The starting design was a 73-residue minibinder that laid two helices against an acidic face of a DUF4259 domain-containing protein from Bacteroidota. All structures and binding effects described here were computed, not measured in an experiment.

Target sequence: MGAWGNRNFENDGAIDWLNDFLAKPSENRLKEVFHFIVDQEEFIDSDESFEALAAAEIVAAQKGAKSEDFPKEIADNKFSKVIDWELLTQLAIKVVDKILHFPGHSELRELWLESDEYEQWVSVQQDLIERLRGKGD

Starting binder sequence: QRLTREERRFAKAPVYAAKYREAAEYLRRNGTPEEQRRAEMIYRHYRRRLREFGLSEGEIDALAALVIRLMRQ

Predicted starting complex, target first:
Amino acid sequence: MGAWGNRNFENDGAIDWLNDFLAKPSENRLKEVFHFIVDQEEFIDSDESFEALAAAEIVAAQKGAKSEDFPKEIADNKFSKVIDWELLTQLAIKVVDKILHFPGHSELRELWLESDEYEQWVSVQQDLIERLRGKGD
Amino acid sequence: QRLTREERRFAKAPVYAAKYREAAEYLRRNGTPEEQRRAEMIYRHYRRRLREFGLSEGEIDALAALVIRLMRQ
Repeated sequence: MGAWGNRNFENDGAIDWLNDFLAKPSENRLKEVFHFIVDQEEFIDSDESFEALAAAEIVAAQKGAKSEDFPKEIADNKFSKVIDWELLTQLAIKVVDKILHFPGHSELRELWLESDEYEQWVSVQQDLIERLRGKGD
Repeated sequence: QRLTREERRFAKAPVYAAKYREAAEYLRRNGTPEEQRRAEMIYRHYRRRLREFGLSEGEIDALAALVIRLMRQ
């Protein structure tokens, strides 16, 4: 699995994708990982889920709502102002919800269901959705 | 852009081969209809990913066996 915790940067897939993203940040690279999730109709693999959840955390951080485990080296990074962060926010919310609730097969959800940390993992993703939606309830 | 992502995904071929093999083993078992559908979806997905890399059936099997052995250590 390559994960050492249930938070969205505590796995190899997220870290690898993040390093590639930071080498050449762009709106299209964020949209790419979100669309790989949105466009799936029967099966969402865990590698694509790890990448998409990391990207969603970047979107939340750009809105001023970074996670506790958000990488310190990019905590103050400001990405391009021409990026459509509103669009990305809506895509990110849809993506996180789908990874949690997809009626088909969500491989990452199934992996956590097999562990005794499923509810903790769900709480991480629910917190992410709340942060993406903004500060109010 | 597509090319770079495909190169990164190719590095994951051994893990995909192990998932493919595990799904194939589940398909040989008499599980519930839902368990069979799940195993079929996983099998089709990772077989497709591996074939997109140009891997032969023998190469897939070799990668799966290697990863499973390493995971036991």

On the binder's first helix, Arg5, Arg8, Lys12 and Lys19 formed salt bridges with target carboxylates, and Tyr16 added a hydrogen bond. On the second, Ile42, His45 and Tyr46 gathered around target Phe43, Arg38 and Met41 lay against target His105, and Arg44 and Arg49 made further salt bridges.

Each round altered the parent sequence, meaning the best design up to that point, and was compared with it. Residues belong to the binder unless marked as the target's.

## Round 1: R5H+E6R

What R5H+E6R produced was much tighter predicted binding, and the variant became the parent sequence. Arg5, on the first helix, had rested on target Phe36 and paired with target Glu51, whereas His5 only grazed target Glu32. Position 6 made no lasting contact with either side chain, and Lys12 lost its packing against target Asp47. These contacts did not explain the gain. Turning glutamate into arginine may have suited the acidic target at long range, but neither replacement was tested alone.

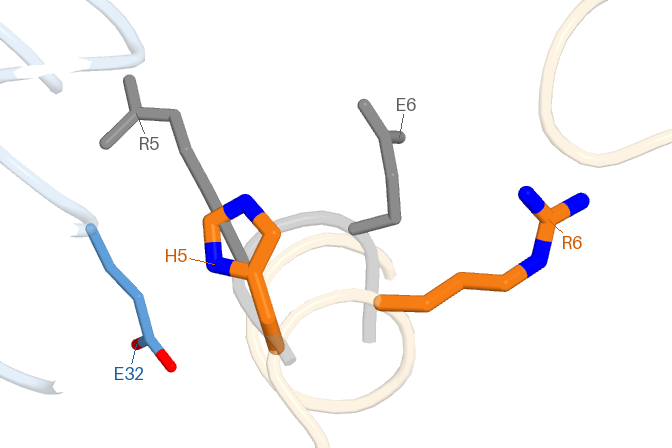
R5H+E6R near target Glu32, with the old binder laid onto the new pose, old side chains in gray, new ones in orange and target residues in blue. In every panel, a dashed line is a polar contact in that particular model; only those that persist from model to model count as bonds in the text.

## Round 2: R49L

Under R49L, the predicted interaction was strongly disfavoured. Arg49, on the second helix, had lain against target Phe36, and with leucine no reliable placement emerged. Leucine can also pack against a ring, so arginine's reach or charge probably mattered on this acidic surface.

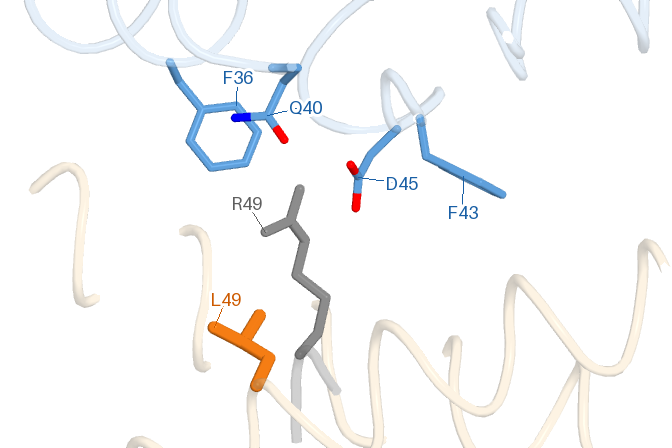
R49L laid onto the earlier pose, with target Phe36, Gln40, Phe43 and Asp45.

## Round 3: R9Y+K19R

The R9Y+K19R variant was expected to bind far less tightly than the parent sequence. On the first helix, Arg9 had touched target Phe36 and Lys19 had paired with target Glu107. The variant could not be positioned with confidence, and the cost could have come from the lost charge at 9, the bulkier charged group at 19, or both.

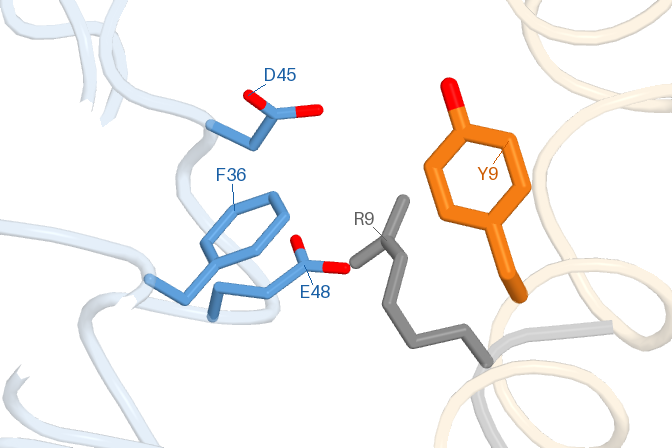
R9Y laid onto the earlier pose, with target Phe36, Asp45 and Glu48.

## Round 4: M41G

The forecast was that M41G left binding about unchanged, so it was not kept. Methionine's packing against target His105 gave way to glycine's faint contact with target Glu42 and Phe43. Meanwhile, Lys19 gained a salt bridge to target Asp45, His45 moved its hydrogen bond from target Asp45 to Gln40, and Arg49 bonded to the backbone of target Phe36. These adjustments may have offset the missing side chain.

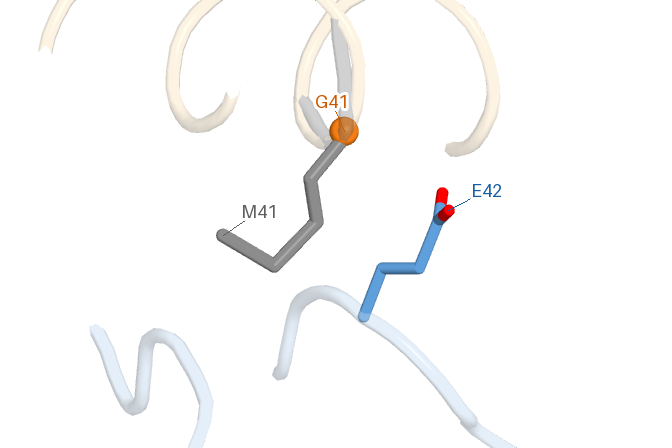
M41G near target Glu42, with the old binder laid onto the new pose.

## Round 5: R48M

With R48M, the binder's modelled hold on the target loosened. Arg48, on the second helix, had no persistent partner, and methionine merely brushed target Gln40. No specific bond was lost, so the arginine may have contributed through general electrostatic attraction.

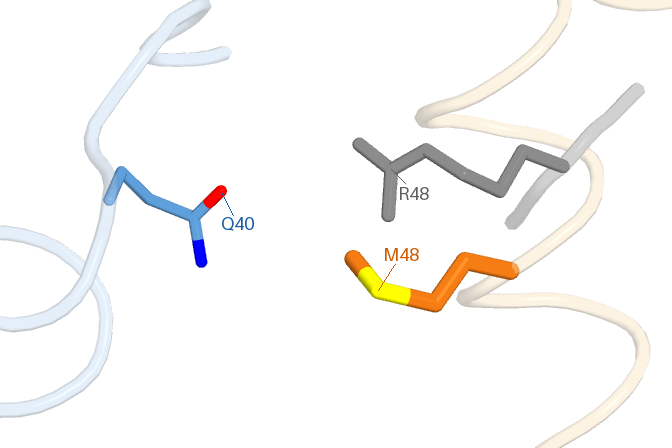
R48M beside target Gln40.

## Round 6: K19Y

K19Y made the binder a much poorer predicted partner for the target. Lysine's salt bridge to target Glu107 vanished, and tyrosine found nothing to replace it. The binder shifted, separating Lys12 from target Glu51 and bringing Arg2 to target Asp12 and Asp16. Lys19 therefore seemed to help fix the binder's position.

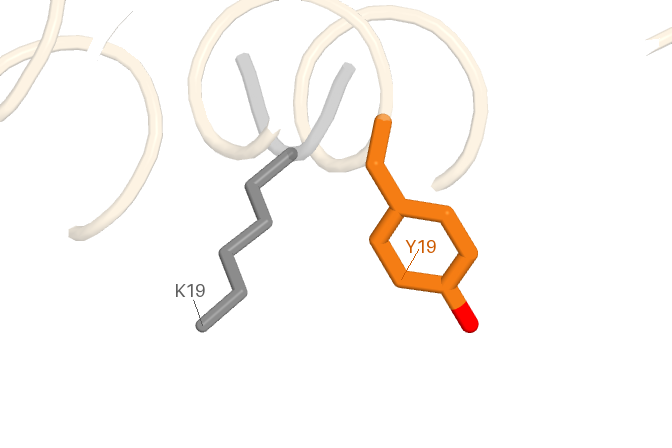
K19Y with the old binder laid onto the new pose and no target residue close enough to draw.

## Round 7: Y46D

Y46D produced far weaker predicted binding. Tyr46, on the second helix, had nestled against target Phe43 and Asp45 and hydrogen-bonded to target Glu107. Aspartate left the placement uncertain, plausibly because it removed the ring and put a negative charge among carboxylates.

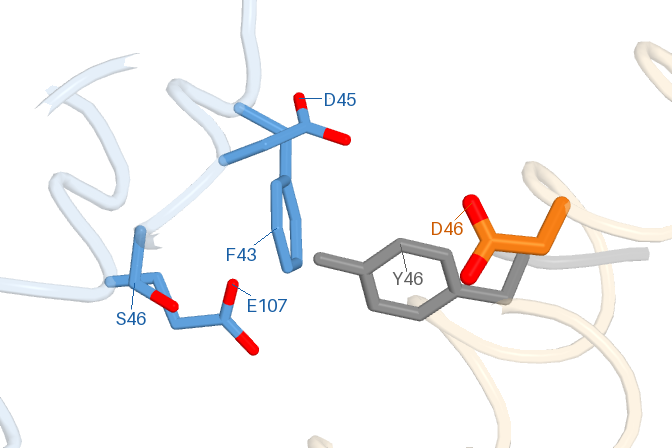
Y46D laid onto the earlier pose, with target Phe43, Asp45, Ser46 and Glu107.

## Round 8: E40A+M41G

Under E40A+M41G, the predicted interaction was favoured, and both replacements entered the parent sequence. Gly41 brought the same contact changes as in round 4, while position 40 held no steady contact before or after. Since M41G alone had been neutral, the comparison pointed to E40A, at least alongside glycine. Alanine may have eased repulsion from the acidic target or steadied the second helix.

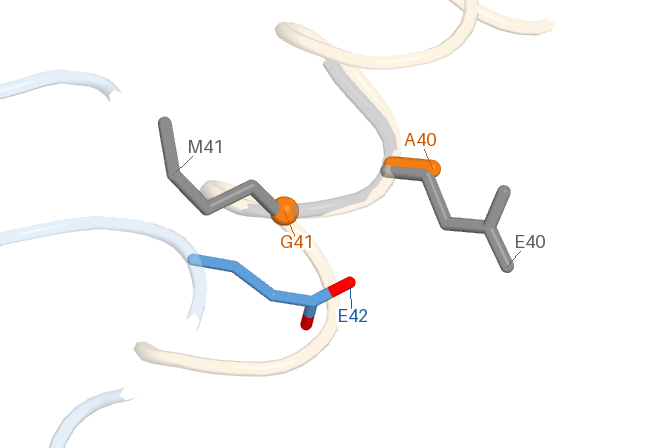
E40A+M41G near target Glu42, with the old binder laid onto the new pose.

## Round 9: Y46N

On its own, Y46N was expected to bind much less tightly than the parent sequence. Tyrosine had packed against target Phe43 and Asp45, now hydrogen-bonding to the latter. With asparagine, the binder sat differently and position 46 bonded to target Asp12. Asparagine is neutral, so the missing ring offered a better shared explanation for this round and round 7 than charge did.

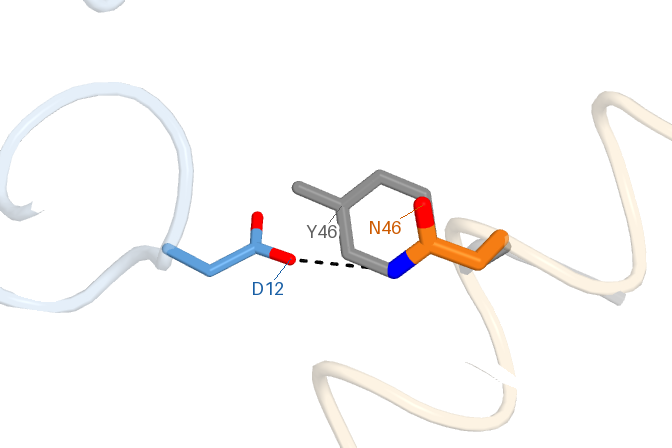
Y46N near target Asp12, with the old binder laid onto the new pose.

## Round 10: R44Q+R49Y

The prediction was that R44Q+R49Y greatly weakened binding. Arg44 had paired with target Glu42. Arg49 had lain against target Phe36, bonded to its backbone and formed a salt bridge with target Glu48. Neither new side chain could supply a positive charge, and no dependable pose was found, though the two losses could not be weighed separately.

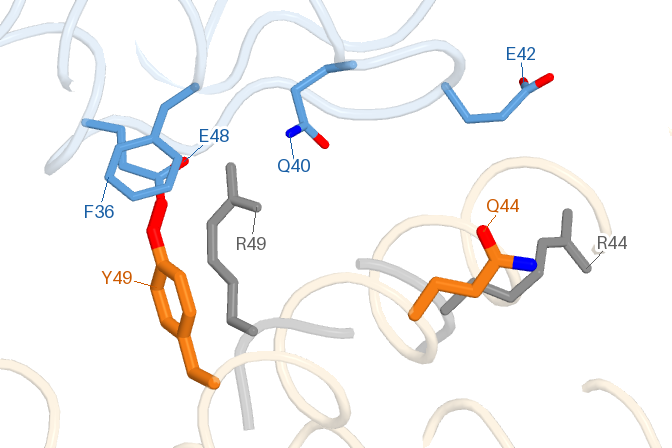
R44Q+R49Y with target Phe36, Gln40, Glu42 and Glu48.

## Round 11: H5R+R38Q

With H5R+R38Q, the computed hold loosened sharply. In the current parent sequence, His5 hydrogen-bonded to target Asp20 and Glu32 and leaned on target Arg29. Arg38 packed and hydrogen-bonded with target His105 and paired with target Glu110. Neither replacement kept a steady contact, and Lys19 lost target Asp45. Restoring Arg5 may have put like charges together near target Arg29, but R38Q could also have been responsible.

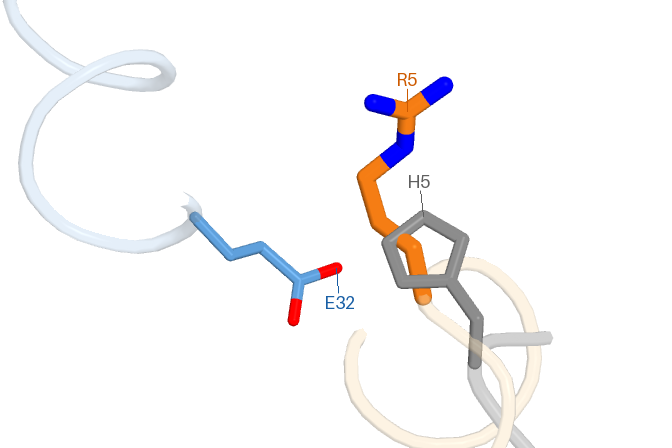
H5R near target Glu32, with the old binder laid onto the new pose.

## Round 12: F53L

F53L made the binder a better predicted partner and was carried into the parent sequence. Neither side chain at this second-helix position stayed in contact with the target, and Arg9 lost a salt bridge to target Glu51. The contacts left the gain unexplained, although leucine might have improved packing within the binder.

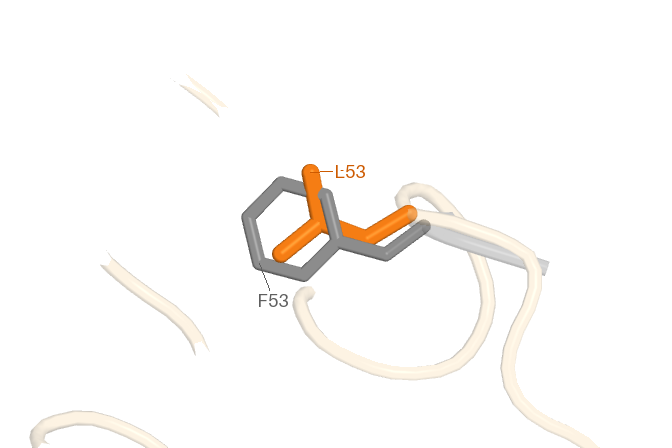
F53L with no target residue close enough to draw.

## Round 13: R44S+R49K

What R44S+R49K produced was much weaker predicted binding, without a trustworthy pose. Serine could not reproduce Arg44's salt bridge to target Glu42. Lysine kept the charge at 49 but lacked the flat guanidinium group suited to engaging target Phe36 and Glu48 together. Either change could have accounted for the drop.

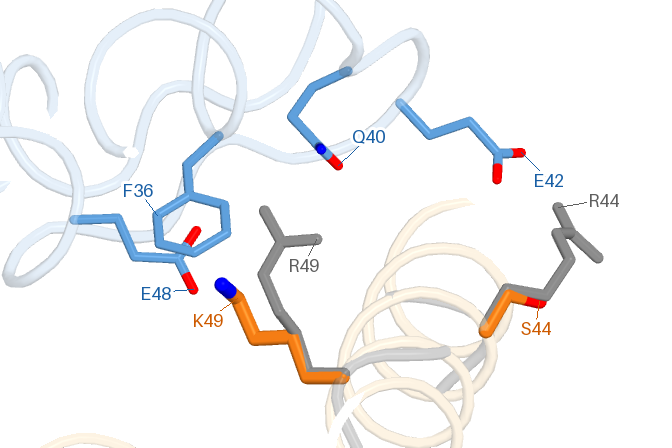
R44S+R49K laid onto the earlier pose, with target Phe36, Gln40, Glu42 and Glu48.

## Round 14: R8Y+R38Y

Under R8Y+R38Y, the modelled interaction was heavily disfavoured, and the binder's position became uncertain. Arg8 had rested against target Asp20, and Arg38 had engaged target His105 and Glu110. The pair traded flexible, charged side chains for rigid, neutral rings, which probably suited these acidic surroundings poorly.

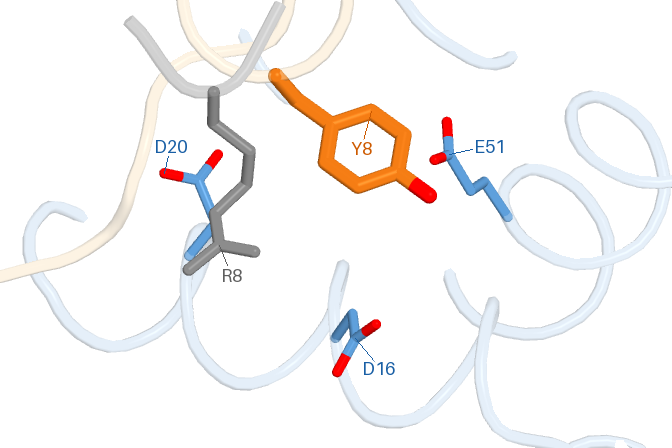
R8Y laid onto the earlier pose, with target Asp16, Asp20 and Glu51.

## Round 15: R2L+H45N

The R2L+H45N variant was expected to bind far less tightly than the parent sequence. Position 2, in the opening loop, lost touch with target Ala23. Asn45 still met target Phe43 but hydrogen-bonded to target Asp45 instead of Gln40. The binder shifted, and His5 lost target Asp20, Arg29 and Glu32. New salt bridges from Arg8, Arg9 and Lys12 apparently did not compensate.

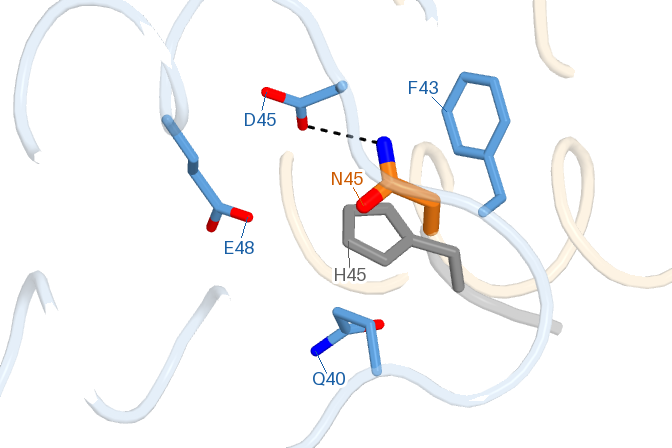
H45N with target Gln40, Phe43, Asp45 and Glu48.

## Round 16: G41H+I42E

The forecast was that G41H+I42E weakened binding severely, and no convincing placement emerged. Gly41 had skimmed target Glu42 and Phe43, while Ile42 had fitted against target Phe43 and His105. Glutamate plausibly spoiled that nonpolar contact, though histidine's contribution was not separated from it.

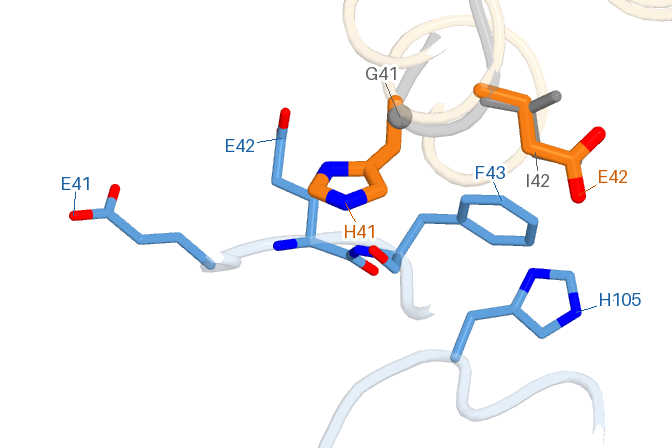
G41H+I42E laid onto the earlier pose, with target Glu41, Glu42, Phe43 and His105.

## Round 17: R2M+R38N

With R2M+R38N, the predicted hold loosened. Met2 lost the contact with target Ala23, and the short Asn38 only brushed target His105, giving up arginine's hydrogen bond there and its salt bridge to target Glu110. Arg9 regained target Glu51, apparently too little to offset the combined losses.

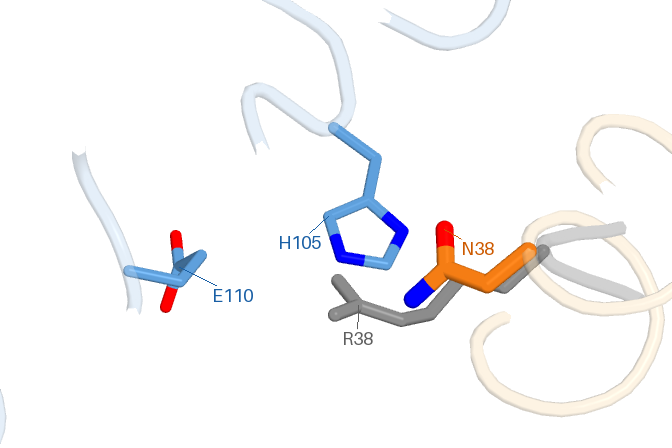
R38N with target His105 and Glu110.

## Round 18: K12L+K19R

K12L+K19R made the binder a far worse predicted partner, with no reliable pose. Lys12 had paired with target Glu51, which leucine could not do, and Lys19 had bridged target Asp45 and Glu107. As in round 3, Arg19 came with another replacement, so its own effect remained unresolved.

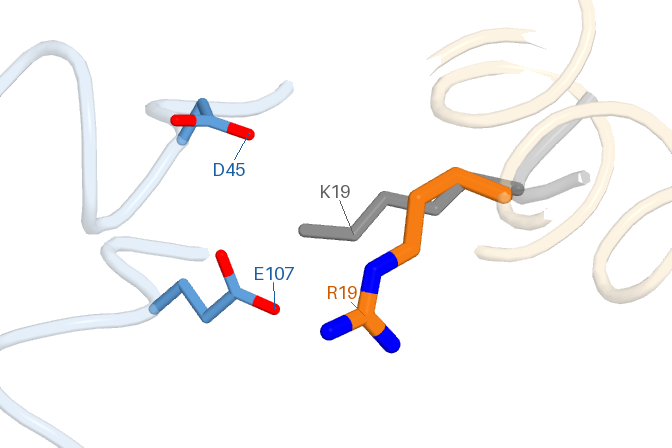
K19R laid onto the earlier pose, with target Asp45 and Glu107.

## Round 19: R8Q

R8Q produced essentially unaltered predicted binding and was not adopted. Where arginine had rested on target Asp20, glutamine lay against target Asp16 and hydrogen-bonded to its backbone. His5 traded its packing on target Arg29 for Trp17, Arg2 reached target Asn19, and Tyr16 lost its bond to target Glu48. Position 8 thus appeared not to require a charge.

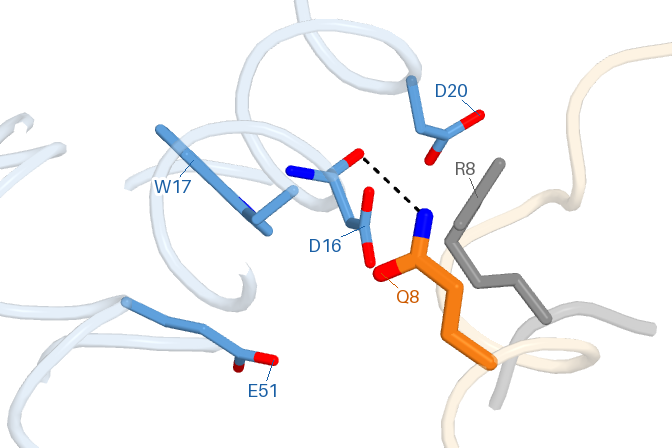
R8Q with target Asp16, Trp17, Asp20 and Glu51.

## The resulting design

The best design came from round 12 and carried R5H+E6R+E40A+M41G+F53L. It was predicted to bind far better than the start, through a confidently modelled interface.

Final binder sequence: QRLTHRERRFAKAPVYAAKYREAAEYLRRNGTPEEQRRAAGIYRHYRRRLRELGLSEGEIDALAALVIRLMRQ

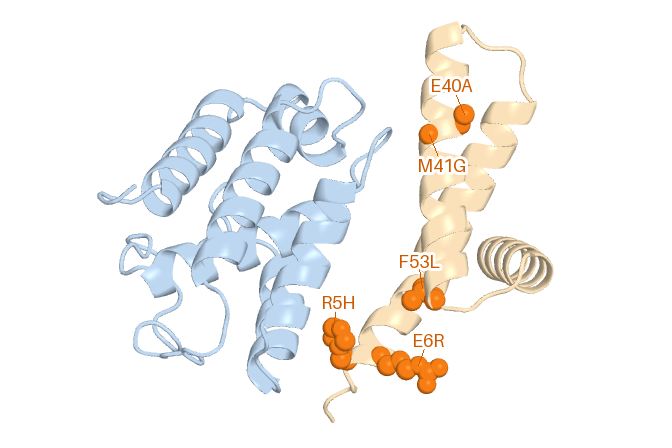
The whole final complex, with the target in pale blue, the binder in pale orange and side chains differing from the start as orange spheres.

The predictions favoured a positively charged binder with close packing around target Phe43. Single replacements gave the clearest support to an aromatic tyrosine at 46, a lysine at 19 between target Asp45 and Glu107, and an arginine at 49 reaching target Phe36 and Glu48. Arg48, which hydrogen-bonded to target Gln40 in the final model, was also preferred to methionine.

Paired replacements suggested, less firmly, keeping His5 between target Asp20 and Glu32, nonpolar Ile42 and the His45 ring against target Phe43, and long basic side chains at 12, 38 and 44 for target Glu51, Glu110 and Glu42. Position 8 tolerated glutamine and position 41 glycine, while Ala40 and Leu53 were favoured without steady target contacts. The changes to avoid, by these predictions, were neutralising the main salt-bridging residues, shrinking Tyr46 and placing acidic side chains near target Phe43.